# A nanobody against a YdhG-like protein

Our target is a YdhG-like domain-containing protein from an unclassified Arcobacter, and the binder is a nanobody. Every structure and binding effect we discuss is computed, not measured.

Here is the target: MQYDIDINGPYKELFLYVRELLISFEDMSEKRTSHITSFHCEGSGICYIKTHDTGLTIAMFKGAYLKDEHTLFSGLGKTIRHMYMANKKDIKKDILLEYFQNAIVYNIEKEEKKLMAKLYKKNKVSY

And here is the starting nanobody: EVQLVESGGGLVQAGGSLRLSCAASGRGFEEYTMGWFRQAPGKERTFVARITRRGRTTYYADSVKGRFTISRDNAKNTVYLQMNSLKPEDTAIYYCAASILTDSGGRQYYWGQGTQVTVSS

This is the structural model for those sequences.
Amino acid sequence: MQYDIDINGPYKELFLYVRELLISFEDMSEKRTSHITSFHCEGSGICYIKTHDTGLTIAMFKGAYLKDEHTLFSGLGKTIRHMYMANKKDIKKDILLEYFQNAIVYNIEKEEKKLMAKLYKKNKVSY
Amino acid sequence: EVQLVESGGGLVQAGGSLRLSCAASGRGFEEYTMGWFRQAPGKERTFVARITRRGRTTYYADSVKGRFTISRDNAKNTVYLQMNSLKPEDTAIYYCAASILTDSGGRQYYWGQGTQVTVSS
């Protein structure tokens, strides 16, 4: 598992620090694979985290749709945006929590828009 | 199945405060994520606030952050919305919602009947 590499590497303390912030959200679930450690809340993906030889990557699955008020995102993909850290001081704790919370709210609002759209379609068909 | 009844709505001047309550009956209140939604005249119902089952985490729409506070009391089967610094654009029917994740990965919602909040300028 990539998790075992991350917790035995030179950035283990940074990895565990960011992991603890993510799991501090109630109902946040952690999924471990051979490639990433990912986090899911409200039935939807939030991010994954992974260490490298120069630090930690936090990859926000819906980053293209999220506010980047602190100019932390990089990447040119359709949806994913990355944040990078080499130490805890690179991004303030409250800013990390803000970004994670914004991702959760985006998923909440997207799910609720889908629900409202389905209810509208049912009512139209009933006529 | 859960049944929800909202109360505490009314008419208030801009800058004022209201506290909404939502009493839940039925089984398993503590298994539900609780929330508030609102629907302004002629508009779709939109998210306002959500609180997790144990109340450890809260989420807010951008339009209400810093002004509204959701809370719950699982012993009383009740969820609250404290609304401060009210604006005319907060005028809406406010709905209490209970939700739970389904096996298919979606959410099942249960709704109250709503309570009217009117904010005059």

We number sequentially along each chain, without an antibody numbering scheme. The target's site combines a helical face, from Gln101 to Leu119, with acidic loop residues, notably Glu26, Asp27 and Glu42. The nanobody's CDR2 spans loop and helix, its framework lies against the helix, and CDR3 reaches Glu42 and Leu115.

Each design adds mutations to the best binder so far, which we call the template, and is compared with it.

## Target Glu42 and the helical face

With Arg50Met, Tyr59Phe and Tyr109Phe in place, the binder is predicted to bind far worse. In the template, Arg50 pairs with target Glu42 and leans on Ile108, Tyr59 covers the target's Gln101, Ile104, Val105 and Ile108, and Tyr109 touches target Leu115. The variant loses a charge and both hydroxyls, and has no reliable pose to inspect.

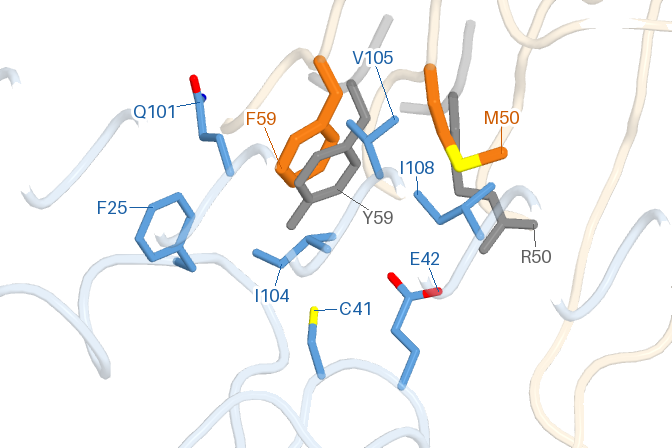
Tyr59Phe and Arg50Met near target Glu42, Ile104 and Ile108, with old side chains gray, new ones orange and target residues blue. These views use one predicted model apiece and draw its polar contacts as dashes; the text counts only contacts that most of the models share.

Now consider Arg50Ile with Arg107Leu. Predicted binding is greatly diminished. Both arginines form salt bridges with target Glu42, and Arg107 also reaches Glu111. Hydrocarbon side chains cannot balance those acids, which may explain why no convincing complex emerges.

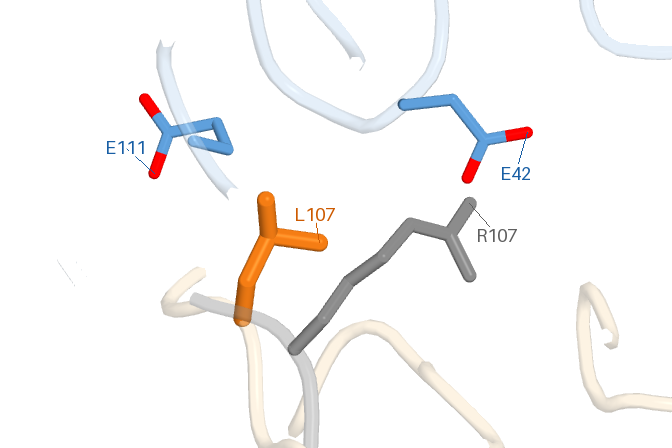
Arg107Leu beside target Glu42 and Glu111.

Arg50Asn with Arg53Tyr is predicted to be a major setback. The replacements are polar but neutral, giving up the salt bridges to target Glu42 and Asp27. The pose is uncertain, so we cannot apportion blame.

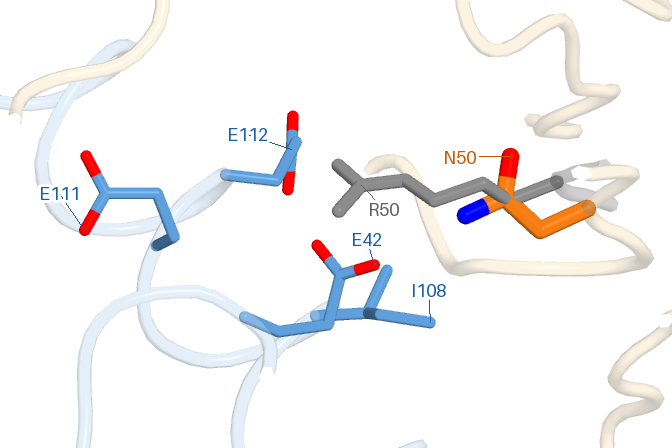
Arg50Asn with target Glu42, Ile108, Glu111 and Glu112.

In this binder, Tyr59Leu with Leu101Tyr sharply reduces predicted binding. The binder's Leu101 has no stable contact to lose, so suspicion falls on removing the broad ring of Tyr59 from the helix. Without a dependable pose, that remains an inference.

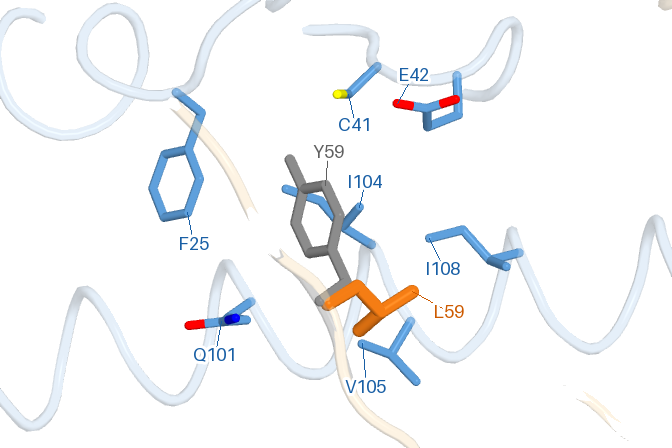
Tyr59Leu, laid onto the earlier design's pose, with target Gln101, Ile104, Val105 and Ile108.

## The target's Ser24 to Asp27 stretch

In terms of predicted binding, Gly55Asn, Arg56Lys and Thr58Asn together improve on the template. Where Gly55 only grazes target Glu26, Asn55 forms a backbone hydrogen bond with it and also bonds to the Ser24 backbone. Binder Arg53 gains a backbone bond and a salt bridge to Glu26, while positions 56 and 58 lose their steady contacts. A rearranged grip on this stretch may be responsible. This design becomes the template.

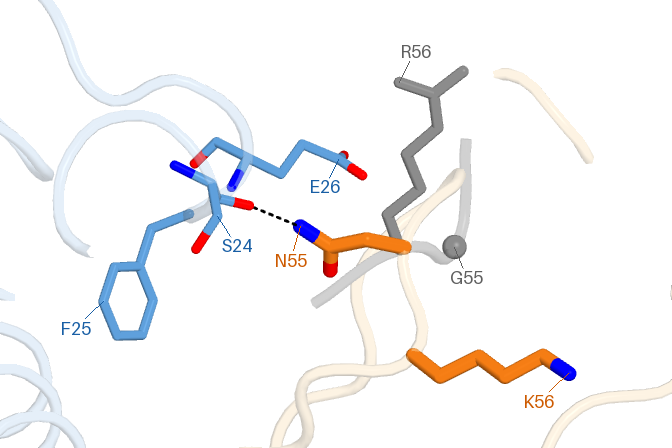
Arg56Lys and Gly55Asn beside target Ser24, Phe25 and Glu26.

The Asn55Gly, Asp103Arg variant is expected to bind less tightly than the template. Asn55's hydrogen bonds disappear, as do Arg53's links to target Glu26, although binder Lys56 and Thr57 pick up bonds there. Arg103, like the aspartate before it, finds no steady partner.

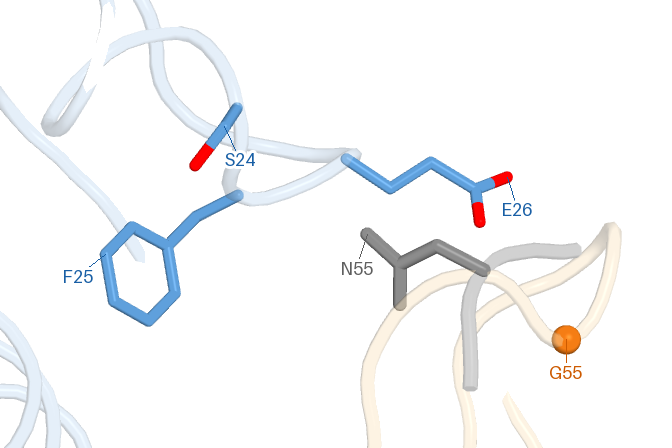
Asn55Gly beside target Ser24, Phe25 and Glu26.

With Arg50Gln, Thr52Arg and Thr57Ser, the binder is predicted to bind worse. Arg52 makes new salt bridges to target Asp27 and Glu42, but Gln50 hardly reaches Glu42 or Ile108, and Ser57 loses threonine's contact with target Phe25. Relocating the charge apparently does not cover those losses.

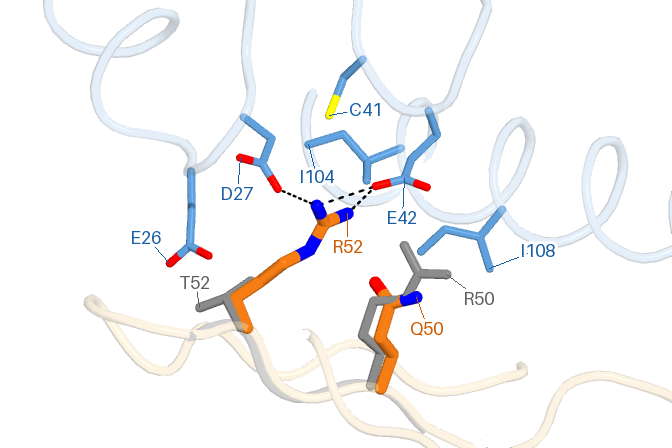
Thr52Arg and Arg50Gln with target Glu26, Asp27, Glu42 and Ile108.

Next we pair Arg50Met with Thr52Arg. Computed binding falls steeply, and no trustworthy pose is found. Methionine cannot keep the salt bridge to target Glu42, and once more an arginine at 52 fails to compensate.

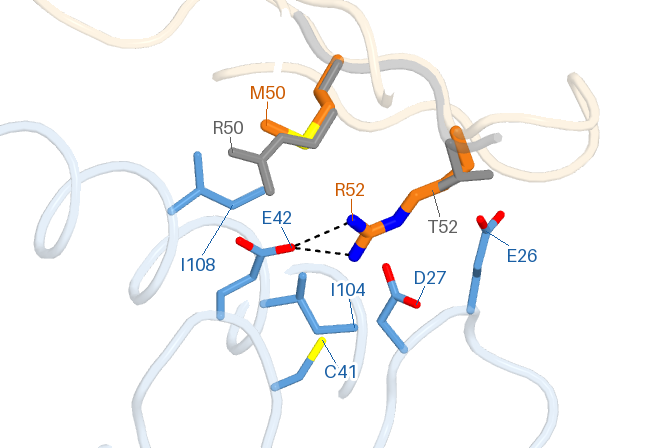
Thr52Arg and Arg50Met with target Glu26, Asp27, Glu42 and Ile108.

Thr33Ile with Asn55Gly is expected to be a setback. Ile33 brings CDR1 against target Glu42, though it offers that acid no polar partner. CDR2 again loses the bonds from Asn55 and those between Arg53 and target Glu26, a plausible shared cause with the earlier glycine reversal.

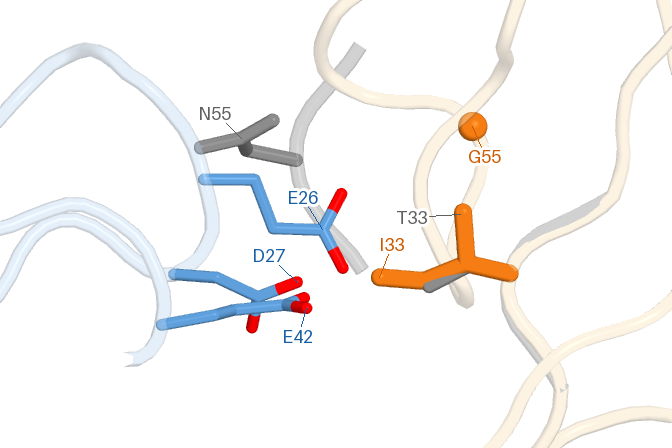
Asn55Gly and Thr33Ile near target Glu26, Asp27 and Glu42, with the old binder laid onto the new pose.

In this binder, Asn55Gly with Thr57Asn boosts predicted binding. Asn57 keeps the contact with target Phe25 and adds a hydrogen bond to the Glu26 backbone. Binder Lys56 now engages Glu26 and takes over the bond to the Ser24 backbone, and Arg53 retains its backbone bond to Glu26.

Notice that both other glycine reversals lack those last two bonds. Asn57 seems to let the loop keep its grip without Asn55. We carry both mutations into the new template.

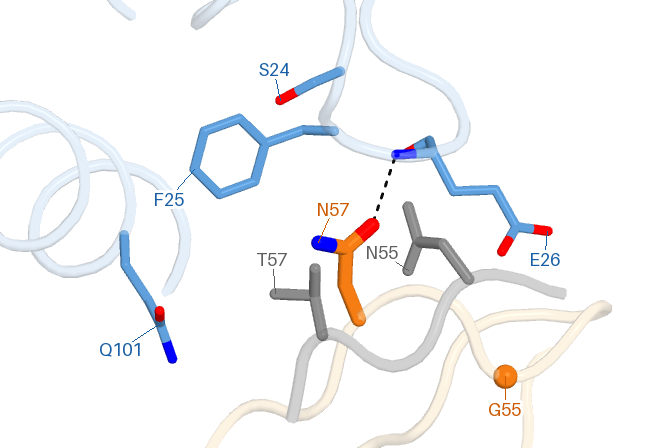
Thr57Asn and Asn55Gly with target Ser24, Phe25, Glu26 and Gln101.

## Around target Glu42 and Glu111

In the prediction, Gly105Arg, Arg107Tyr and Tyr109Trp together are neither a gain nor a loss. Tyr107 trades the salt bridge to target Glu42 for a hydrogen bond and packing, the larger Trp109 touches target Glu111 as well as Leu115, and Arg105 makes no lasting contact. These exchanges may cancel out, and we keep the template.

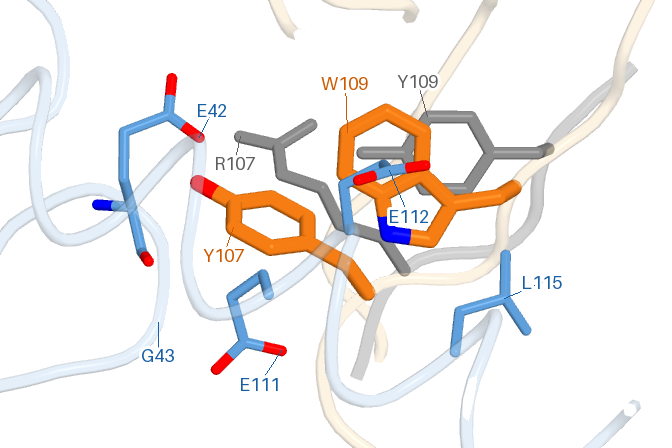
Arg107Tyr and Tyr109Trp with target Glu42, Gly43, Glu111 and Leu115.

The Arg50Lys, Gly55Ile variant is modelled as binding less tightly. Lysine preserves the contacts with target Glu42 and Ile108, while Ile55 finds no partner. Binder Lys56 loses its backbone bond to target Glu26, and Arg107 its bridge to Glu42. Either lysine's different geometry or a branched residue in place of flexible glycine could be responsible.

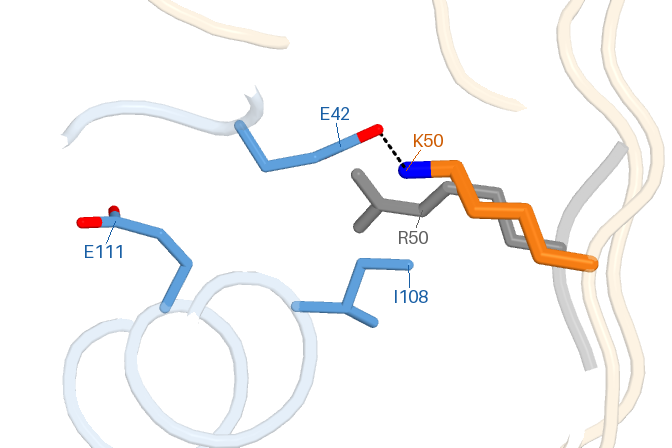
Arg50Lys with target Glu42, Ile108 and Glu111.

## CDR2 between loop and helix

With Arg53Tyr, Lys56His and Tyr59Phe, the binder is expected to bind much worse. Tyr53 rests on target Glu26 but gives up the backbone bond there and the salt bridge to Asp27. His56 still bonds to Glu26 but lets go of Ser24, while Phe59 keeps the helix contacts and adds target Phe25. Losing positive charge beside an acidic loop is a reasonable suspect.

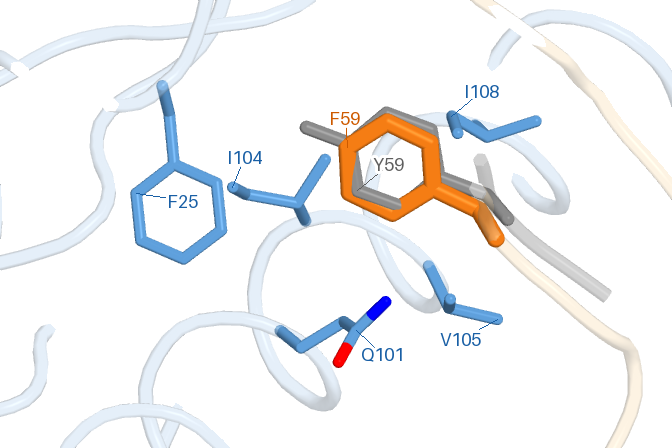
Tyr59Phe with target Phe25, Gln101, Ile104, Val105 and Ile108.

Here we examine Asn57Val with Gly105Tyr. Predicted binding is strongly diminished. Valine still touches target Phe25, but its side chain cannot hydrogen-bond to the Glu26 backbone. Binder Arg54 and Lys56 lose backbone bonds too, and Tyr105 merely brushes target Gly43. This fits the idea that Asn57 organizes its neighbours.

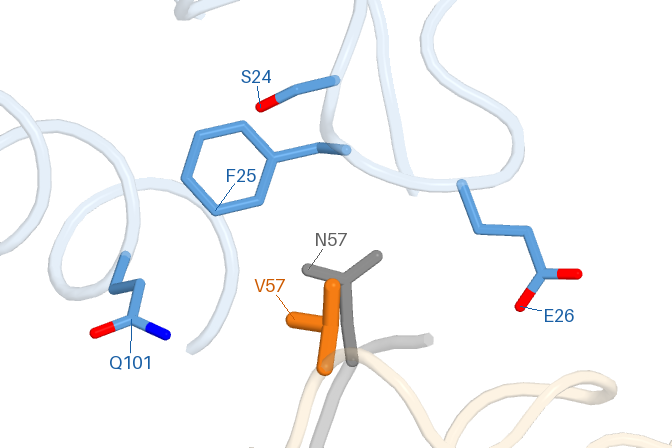
Asn57Val with target Ser24, Phe25, Glu26 and Gln101.

Tyr59Ser with Gly105Phe is predicted to be a large setback. Binder Gly105 has no steady contact, whereas Tyr59 covers the target helix with a ring that little serine cannot replace. That is our best guess, since the variant cannot be placed with confidence.

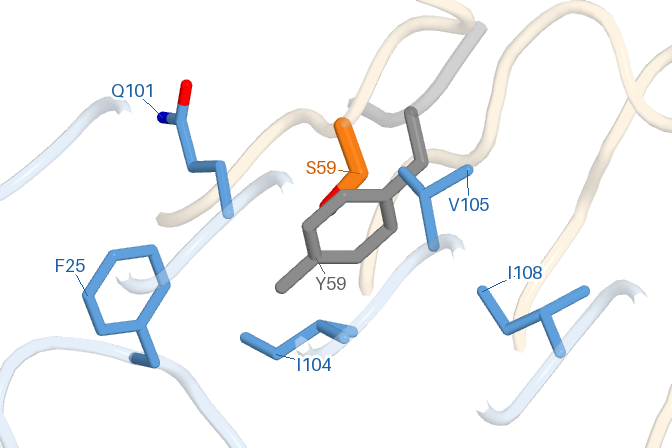
Tyr59Ser with target Gln101, Ile104, Val105 and Ile108.

In this binder, Arg50Val, Thr52Glu and Asn57Val greatly reduce expected binding, and no credible pose results. The valines remove side chains that bond to target Glu42 and the Glu26 backbone. Glutamate replaces a threonine that hydrogen-bonds to Glu26, probably setting acid against acid.

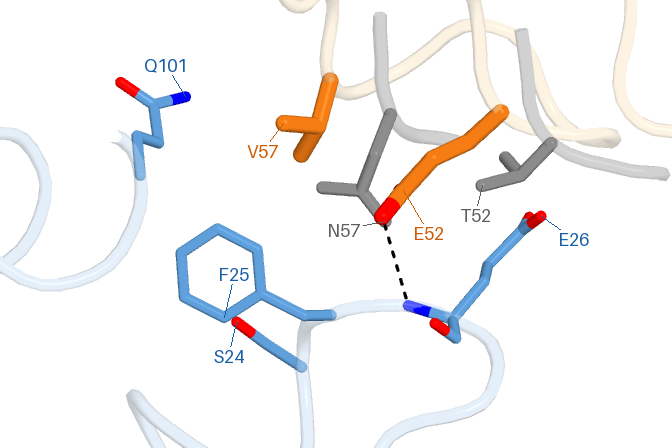
Thr52Glu and Asn57Val with target Ser24, Phe25 and Glu26.

In terms of predicted binding, Arg50His, Arg54Tyr and Tyr59Phe are a long step backward. His50 offers target Glu42 a hydrogen bond in place of a salt bridge, and Tyr54 keeps its backbone bond to Glu26 but loses the charge pairing. Phe59 still covers the helix, while the framework loses touch with target Met116. Weaker electrostatics may again be the cost.

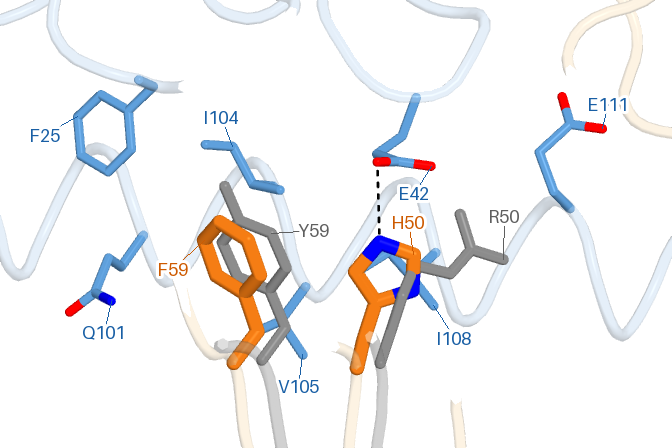
Tyr59Phe and Arg50His with target Phe25, Glu42, Ile104 and Ile108.

## The whole interface

The best design is the template established by Asn55Gly and Thr57Asn. It differs from the start by Arg56Lys, Thr57Asn and Thr58Asn, has a confidently modelled interface, and is predicted to bind far better.

Its sequence is: EVQLVESGGGLVQAGGSLRLSCAASGRGFEEYTMGWFRQAPGKERTFVARITRRGKNNYYADSVKGRFTISRDNAKNTVYLQMNSLKPEDTAIYYCAASILTDSGGRQYYWGQGTQVTVSS

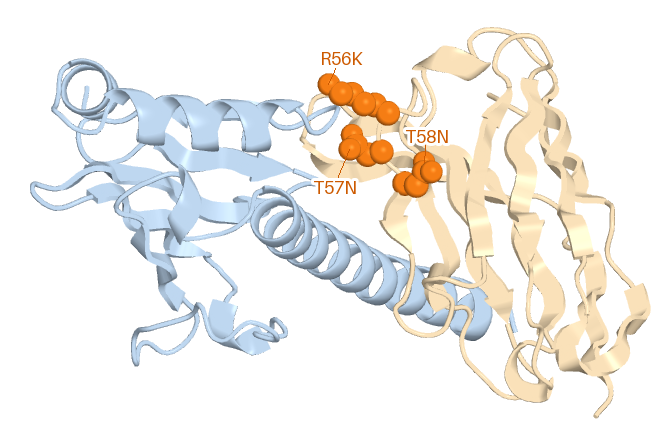
The final complex, with the target pale blue, the binder pale orange and side chains that differ from the start as orange spheres.

So what does this target want? Mutations always come in groups here, so single positions are judged by inference. The predictions favor positive charge facing the acids: binder Arg50 at target Glu42, Arg53 at Asp27 and Arg54 at Glu26. Every design replacing Arg50 is predicted to fare worse, even with lysine. The predictions also favor a hydrogen-bonding CDR2, with Lys56 and Asn57 holding the target backbone at Ser24 and Glu26, alongside Gly55 and Asn58.

On the target helix, the predictions favor binder Tyr59 over Ile104, Val105 and Ile108, with framework Phe37, Phe47 and Trp111 continuing the cover toward Met116. Even phenylalanine at 59 appears only in poorer designs, although its contacts do not explain why. CDR3 looks more tolerant, accepting aromatic replacements at 107 and 109 in one combination.

The changes to avoid, by these predictions, are stripping positive charge from CDR2, putting an acid at 52, shrinking residue 59 and giving up the polar amide at 57.